Designing a nanobody against a PaaI family thioesterase

A proline sits in a loop just past the end of a helix in the target, a PaaI family thioesterase from the Terrabacteria group. Its ring offers a small nonpolar surface surrounded by exposed backbone, with a run of glutamates nearby. The binder is a 117-residue nanobody. Every structure and binding effect described here is computed, not measured.

Target sequence: MRDVEESRRSGMWANLGARLTSEEEGLATVEACLTVERHGFSAGGAPFVHGGALAALADMAVASAAMTLAGPDQTIATVDLRVEYLRSATPGRLIADAQVRQRTNRLCFAQASVRQEDGTLVVEARSVLAYVRSPET

Starting nanobody sequence: QVQLVESGGGLVQAGDSLRLSCAASGRTVPLDSSGWFRQAPGKERERVASILNKSDDTDYADSVKGRFTISRDNAKRTLYLQMNTLKPEDTAVYYCAARVAFFHTYWGQGTQVTVSS

This is the structural model for those sequences.
């Protein structure tokens, strides 16, 4: 059986150019440099970032925050992700900050904000994640 | 790389106490969580106790609550399991595990605990 962490390196993190830049118990920051070529589109001559890329970044951040509270034999599975798109995003460095709001034995309730490098808030997200037992070798 | 080595196992009588230790060596990286697990012959490995690195929030299996205590000594990079009022049902190989940053988990090789009646 393959390592669960190894499968998370299968491409989505690389496809977004995303990396986990900090973590604490219940907190995580994920950053990515998003490009119009790979993650966006042009409209009226102006470049924009696809909402799907912003949702993926938010998802990575809430999942990472939830993982900080997992036991060593646990992983997480996303149950729900709600994304509110507040402003159009332009290509560049996007920063997702996530925090756990509440945790039970089996569930984690988390939220994330996605901002442009200049601090402009472009996405708010909420998520419910389940703690499940990691596959063993 | 982080290496985990358990010690403190052995043969004891029912009602006795044992203290297991798990020493971390190798690269010094922050741990996110750690815990003790056990596997008896013919059974699946089960969680015994776990602890979060910063908050020291603990979680125990129902079968050991009130008898076992997990703790850490950060200065010695060591995780402990104090096992009191041991029962024959506690007989197993005990493993420690730790998850480090970026969600990688290391496991020890195990230490045998045998409780005779």
């Amino acid at each position: 059986m393959r390592d669960v962490e190894e499968s998370r390196r299968s491409g989505m993190w690389a496809n977004l150019g995303a990396r986990l830049t900090s973590e604490e118990e219940g907190l995580a920051t994920v950053e990515a440099c998003l490009t119009v070529e790979r993650h966006g589109f042009s409209a009226g001559g102006a470049p924009f970032v696809h909402g799907g890329a912003l949702a993926a970044l938010a998802d990575m951040a809430v999942a990472s925050a939830a993982m900080t509270l997992a036991g060593p034999d646990q992983t997480i599975a996303t149950v729900d992700l709600r994304v509110e798109y507040l402003r159009s995003a332009t290509p560049g460095r996007l920063i997702a900050d996530a925090q756990v709001r509440q945790r039970t034995n089996r569930l984690c309730f988390a939220q994330a904000s996605v901002r442009q490098e200049d601090g402009t808030l472009v996405v708010e997200a909420r998520s419910v994640l389940a703690y499940v037992r990691s596959p063993e070798t | 790389q982080v290496q985990l080595v358990e010690s403190g196992g052995g043969l004891v009588q029912a009602g006795d106490s044992l203290r297991l230790s798990c020493a971390a060596s190798g690269r010094t990286v922050p741990l996110d969580s750690s815990g003790w697990f056990r596997q008896a012959p013919g059974k699946e490995r089960e969680r015994v106790a776990s602890i979060l690195n910063k908050s020291d929030d603990t979680d125990y299996a129902d079968s050991v609550k009130g008898r076992f205590t997990i703790s850490r000594d950060n200065a010695k990079r060591t995780l402990y399991l104090q096992m009191n009022t041991l029962k024959p049902e506690d007989t197993a190989v005990y493993y420690c595990a730790a998850r480090v940053a970026f969600f990688h988990t290391y496991w020890g090789q195990g230490t045998q605990v045998t409780v005779s009646s």

Residues are numbered sequentially along each chain, without an antibody numbering scheme. The proline is target Pro72, and the acidic run is Glu23 to Glu25. In the starting model, the binder's Phe37, Arg99 and Thr105 gather around the proline, while its CDR2 loop lies along Glu25 and its Phe103 rests on the helix at Ser64 and Met67. Each candidate is compared with the parent sequence, the best design up to that point.

The effect of S55D on binding is predicted to be negative. In the parent, this CDR2 serine hydrogen-bonds to target Glu25 through both backbone and side chain, whereas the candidate has no reliable docked model. Aspartate probably replaces a hydrogen-bond donor with a charge that the glutamate repels.

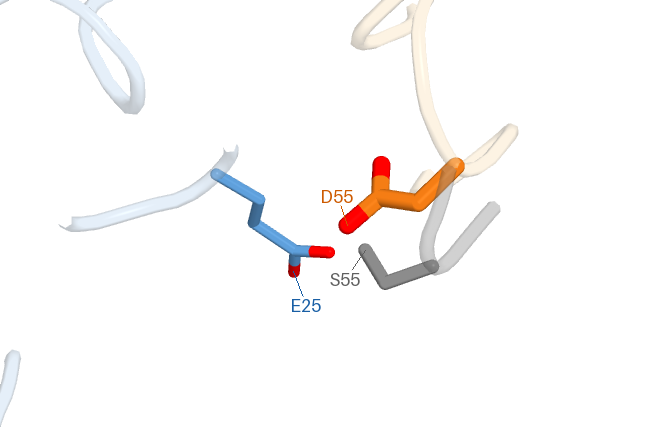
S55D beside target Glu25, with the old side chain in gray, the new one in orange and the target's residues in blue. Throughout, dashed lines are the polar contacts of just the one model drawn; some don't hold up in repeat predictions, and the text doesn't count them.

The complex bearing A97T is likely much looser than with the parent sequence. Binder Ala97, at the base of CDR3, only grazes target Pro72, yet threonine leaves the placement of the nanobody uncertain. So light a contact does not explain the loss, though there may be little room for a branched side chain.

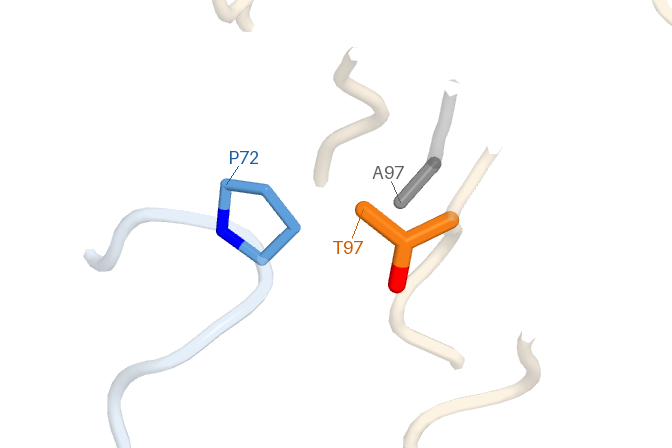
A97T near target Pro72.

Together, K54F, R99Y and A101V are predicted to compromise affinity severely, and no dependable complex emerges. Binder Lys54 loses the charge that pairs with target Glu24. Binder Arg99 loses the guanidinium group suited to its hydrogen bonds with the backbone of Met67, Ala70 and Gly71, while Ala101 only brushes target Glu23 to begin with. Either polar loss could matter, but this candidate cannot separate them.

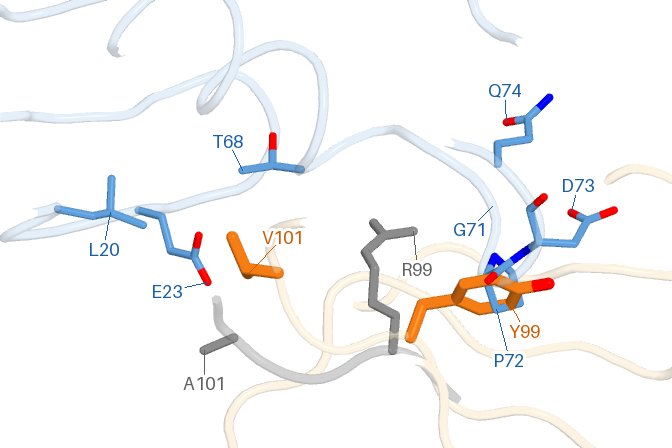
R99Y and A101V laid onto the parent's pose, near target Leu20, Glu23, Thr68 and Gly71 to Gln74.

The predicted effect of S33L, L52W and N53L is strongly negative. In the parent, binder Ser33 hydrogen-bonds to the backbone of target Ala70, Leu52 lies against Glu25 and Leu69, and Asn53 skims Glu25. The candidate cannot be placed with confidence. Losing a hydroxyl while adding bulk beside the target's loop is a plausible cause.

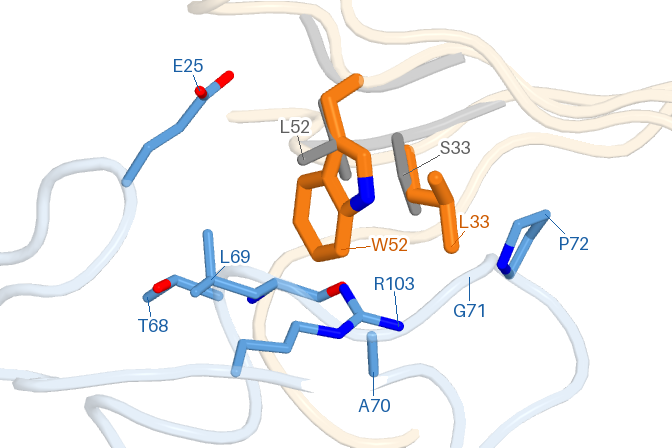
L52W and S33L laid onto the parent's pose, near target Glu25 and Thr68 to Pro72.

With L52V alone, the complex is likely far looser, and its geometry is again unresolved. Valine is as nonpolar as leucine, but it is shorter and branches closer to the backbone. It may be unable to span target Glu25 and Leu69, which suggests that shape matters at this CDR2 position.

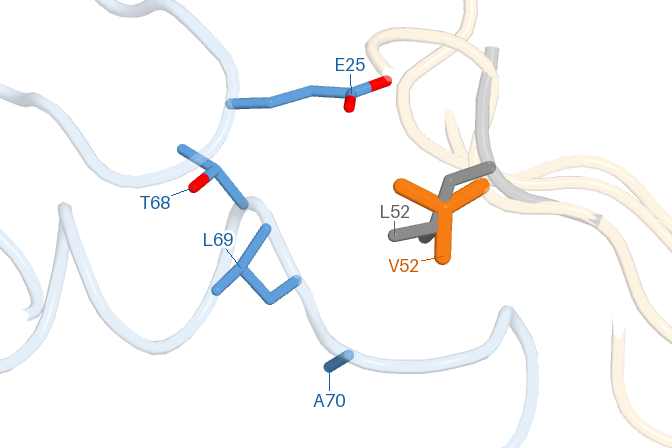
L52V laid onto the parent's pose, near target Glu25 and Thr68 to Ala70.

The substitutions D32F, D59H and F102G boost predicted affinity, and this candidate becomes the parent sequence. In CDR1, Asp32 holds a negative charge close to target Glu23, whereas Phe32 settles against Glu23, Glu24 and Thr68. In CDR3, Gly102 gives up the phenylalanine's contact with target Leu20 and makes a backbone hydrogen bond to Glu23. Position 59 makes no lasting contact as either residue.

Elsewhere, binder Arg47 gains a salt bridge to target Asp73, and Arg99 trades its hydrogen bonds to the backbone of Met67 and Ala70 for one to Pro72. Relief of charge repulsion and a closer approach to Glu23 are both reasonable explanations, although no single substitution can take the credit.

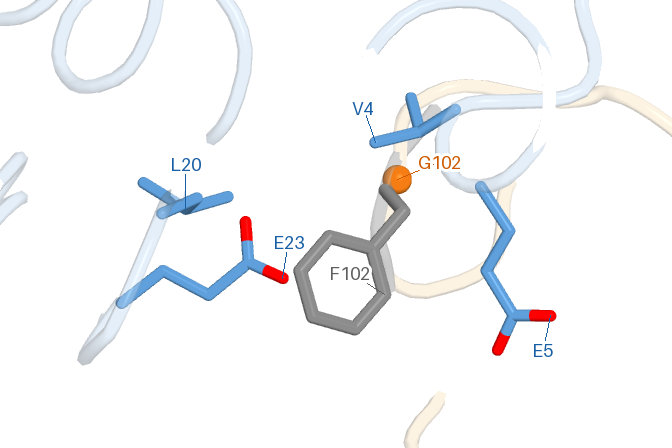
F102G near target Val4, Glu5, Leu20 and Glu23.

The combined effect of S55A, D57E and A97S is predicted to be negative. Binder Ala55 keeps the backbone hydrogen bond to target Glu25 but loses the side-chain one, and Ser97 makes less contact with Pro72 than alanine does. Binder Glu57 gains a salt bridge to target Arg103, which apparently does not compensate. Alongside S55D, this points toward a useful hydroxyl at position 55.

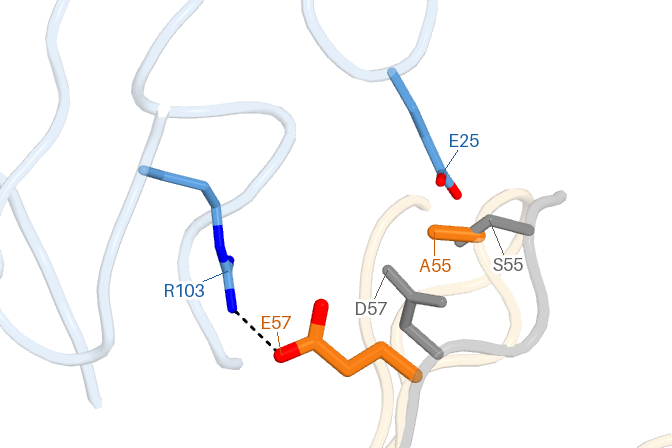
S55A and D57E with target Glu25 and Arg103.

The complex bearing S50G, N53H and F103L is likely looser than with the parent. Binder Phe103 spreads across target Val4, Leu20, Ser64, Met67 and Thr68, while leucine reaches only Val4 and Met67. In CDR2, Gly50 loses a faint contact with target Pro72 and His53 keeps its backbone bond to Glu25, but the nearby Ser55 loses its side-chain bond. The cost could come from either loop.

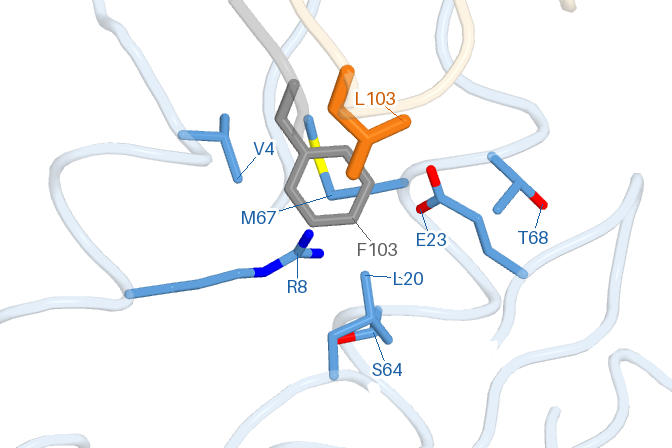
F103L among target Val4, Arg8, Leu20, Glu23, Ser64, Met67 and Thr68.

The H104L substitution is expected to spare affinity, leaving it about the same, and is not carried forward. This CDR3 histidine only brushes target Arg2 and Asp3, and leucine finds no steady partner. A nonpolar side chain seems to gain little at this charged edge of the site.

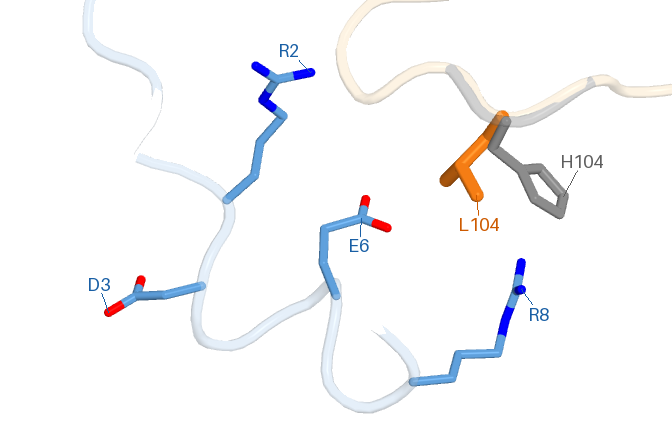
H104L near target Arg2, Asp3, Glu6 and Arg8.

The effect of F32M, L52F and F103M on predicted binding is negative. Binder Met32 keeps target Glu23 and Thr68 but loses Glu24, and Phe52 shifts from Glu25 toward Ala70 while staying on Leu69. Binder Met103 touches Val4, Arg8 and Met67 in place of the ring's broader footprint, and the salt bridge from binder Arg47 to Asp73 disappears. All three replacements remain nonpolar, so poorer fit is a likely explanation.

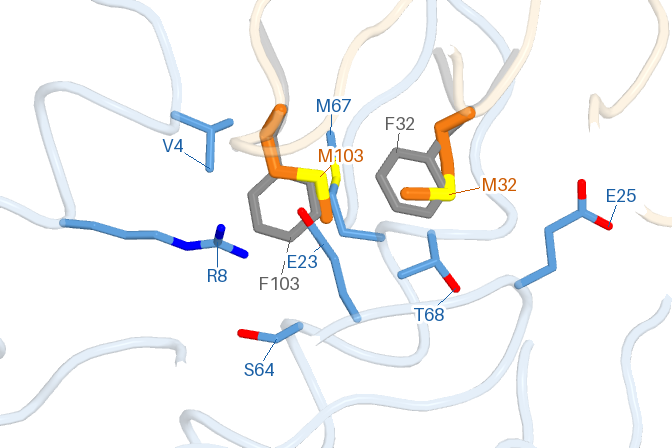
F103M and F32M near target Val4, Arg8, Glu23, Glu25, Ser64, Met67 and Thr68.

With L31I, the complex is likely tighter, and this candidate becomes the parent. Neither leucine nor isoleucine at this CDR1 position holds a contact with the target. The gains appear in the framework, where binder Glu44 forms a salt bridge with target Arg133 and Arg47 hydrogen-bonds to Gln74. Isoleucine may alter how the nanobody sits, but any such effect is indirect.

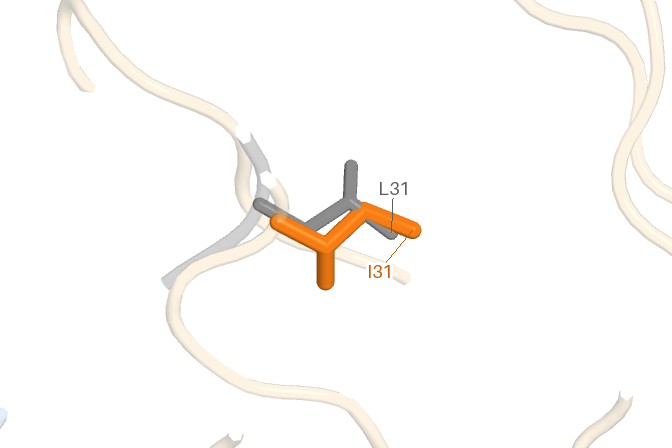
L31I, with no target residue close enough to draw.

The Y106K substitution compromises predicted affinity. This position at the end of CDR3 has no stable target contact before or after, although the hydrogen bond from binder Arg47 to target Gln74 is lost. Local contacts offer no explanation; the tyrosine may help support its own loop.

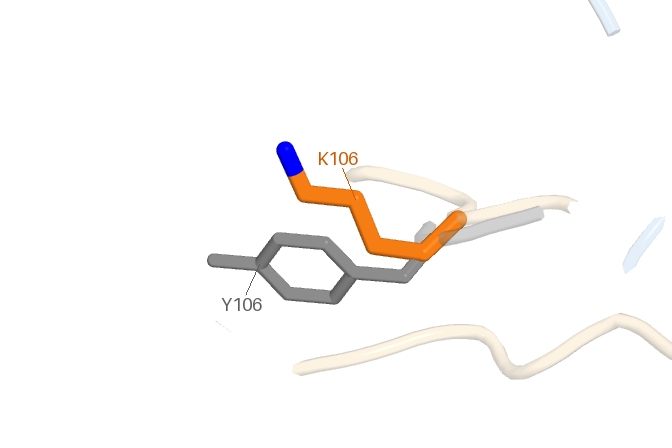
Y106K, with no target residue close enough to draw.

The effect of F103G is predicted to be roughly neutral, and the parent is retained. In this parent the binder's ring covers target Arg8, Leu20, Ser64, Met67 and Thr68, while glycine only grazes Val4 and Met67. The contacts do not explain why so much can be removed at so little cost. This result also cautions against blaming F103L or F103M for the losses in their candidates.

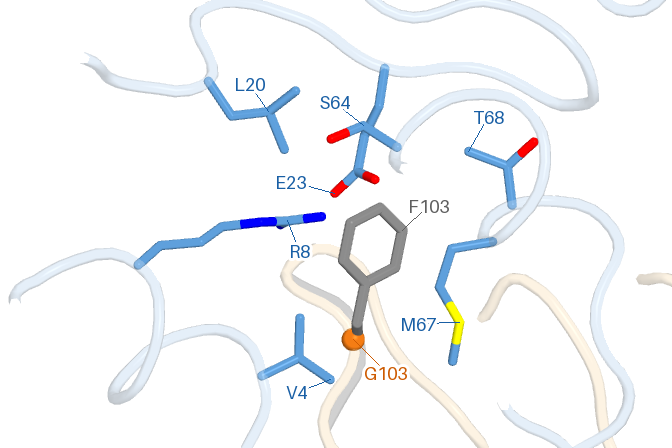
F103G among target Val4, Arg8, Leu20, Glu23, Ser64, Met67 and Thr68.

The complex bearing L52F, A97T and T105R is likely much looser. Binder Phe52 leaves target Glu25 and lies against Leu69, Ala70, Gly71 and Arg103. Binder Thr97 still touches Pro72, and Arg105 keeps the hydrogen bond to that proline's backbone while reaching Asp73 and Ser134. However, binder Ser33 and Phe37 both lose contact with Pro72, and the Glu44 salt bridge breaks. The larger side chains may disturb the fit around the proline, and A97T is already suspect from its test alone.

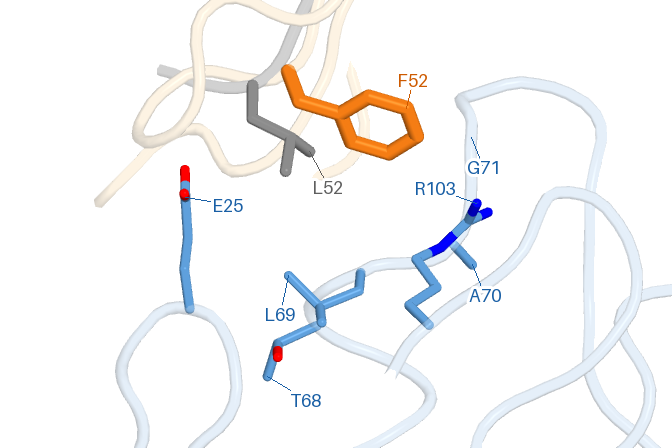
L52F near target Glu25, Thr68 to Gly71 and Arg103.

The G102V substitution is predicted to compromise affinity. Valine touches target Met67 but loses the glycine's backbone hydrogen bond to Glu23. CDR3 gains contacts at the target's N terminus, while binder Phe103 slips off Arg8, Leu20 and Ser64. Neither valine nor the original phenylalanine makes the Glu23 bond, so glycine probably allows a backbone position that larger residues hinder.

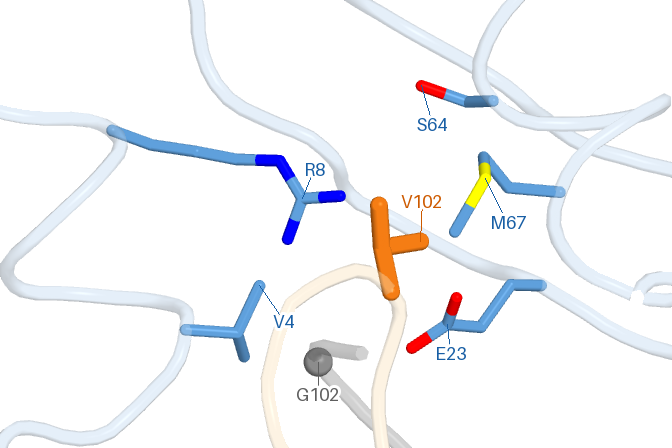
G102V, with the parent laid onto the new pose, near target Val4, Arg8, Glu23, Ser64 and Met67.

The predicted effect of S34W is positive, and the candidate becomes the parent. Tryptophan at this CDR1 position touches target Pro72 only lightly, just as serine does, and the salt bridge from binder Glu44 to target Arg133 is lost. The interface contacts do not account for the gain. The large ring may instead steady the nanobody's own structure.

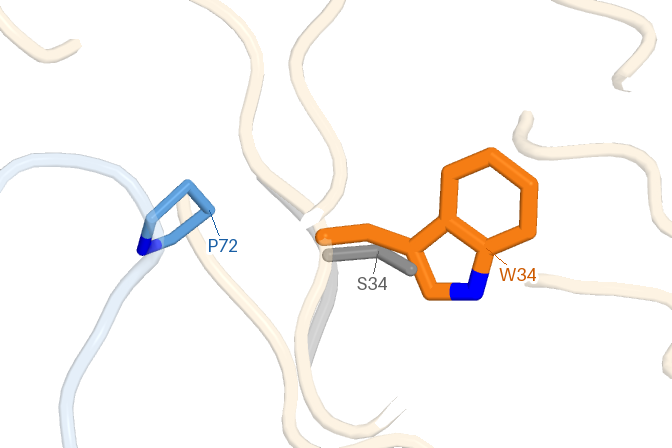
S34W near target Pro72.

With R99W, the complex is likely far looser, and no trustworthy arrangement is found. In this parent, binder Arg99 lies against target Met67 and Pro72. A slender, flexible side chain may fit between helix and loop where a rigid ring cannot, which would also agree with the outcome of the candidate containing R99Y.

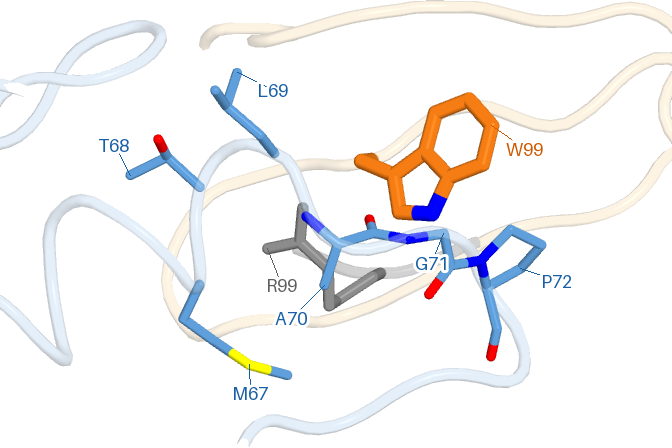
R99W beside target Met67 to Pro72.

Together, S33T, N53S and A101P compromise predicted affinity, so the parent stays. Binder Thr33 keeps the hydrogen bond to the backbone of target Ala70 and adds contact with Leu69, while Ser53 preserves the backbone bond to Glu25. Binder Pro101 loses the alanine's contact with target Arg2 and only skims Glu23, and Phe103 leaves Leu20, though the Glu44 salt bridge returns. Proline may restrict CDR3 next to Gly102, but its effect is not isolated.

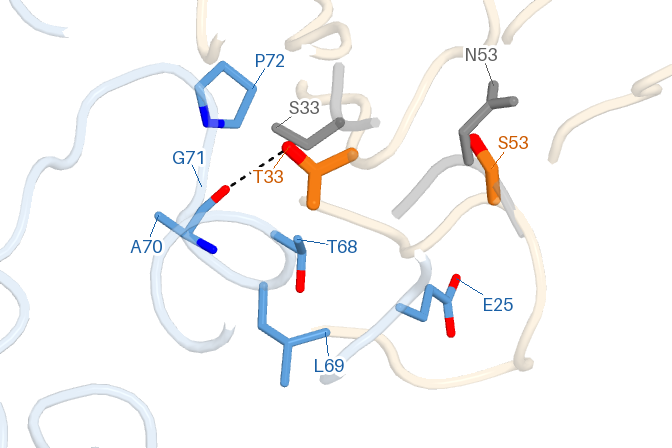
S33T and N53S near target Glu25 and Thr68 to Pro72.

The best design overall carries L31I, D32F, S34W, D59H and F102G. It is predicted to bind far better than the starting nanobody, and its interface is modelled with confidence.

Final nanobody sequence: QVQLVESGGGLVQAGDSLRLSCAASGRTVPIFSWGWFRQAPGKERERVASILNKSDDTHYADSVKGRFTISRDNAKRTLYLQMNTLKPEDTAVYYCAARVAGFHTYWGQGTQVTVSS

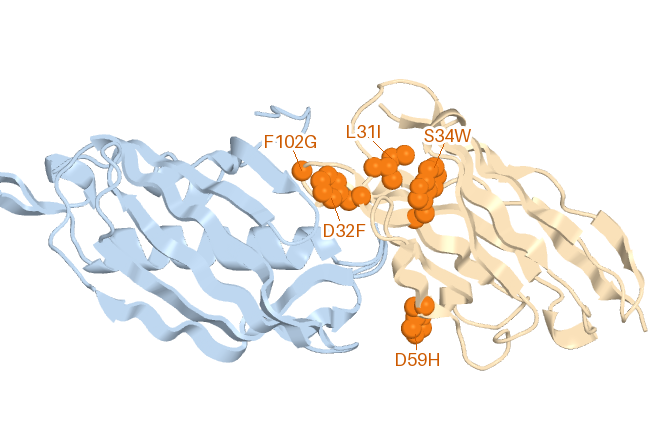
The final complex, with the target in pale blue, the binder in pale orange and the side chains that differ from the start as orange spheres.

The predictions favor a close fit around target Pro72, supplied by binder Phe37, a small Ala97, a slender Arg99 and Thr105. Binder Ser33 and Thr105 hydrogen-bond to that loop's backbone, and Arg47 pairs with Asp73. Along the acidic run, they favor an uncharged ring at binder position 32, glycine at 102 for the backbone bond to Glu23, leucine at 52, and serine at 55 within a CDR2 that hydrogen-bonds to Glu25. Away from the main contacts, they prefer Ile31, Trp34 and Tyr106, while the broad footprint of Phe103 appears dispensable.

They disfavor negative charge facing the target's glutamates, threonine at 97, aromatic rings at 99, and valine at 52 or 102. Larger rings at 52 and an arginine at 105 appear only in poorer combinations, so they are best treated with caution even when they add contacts.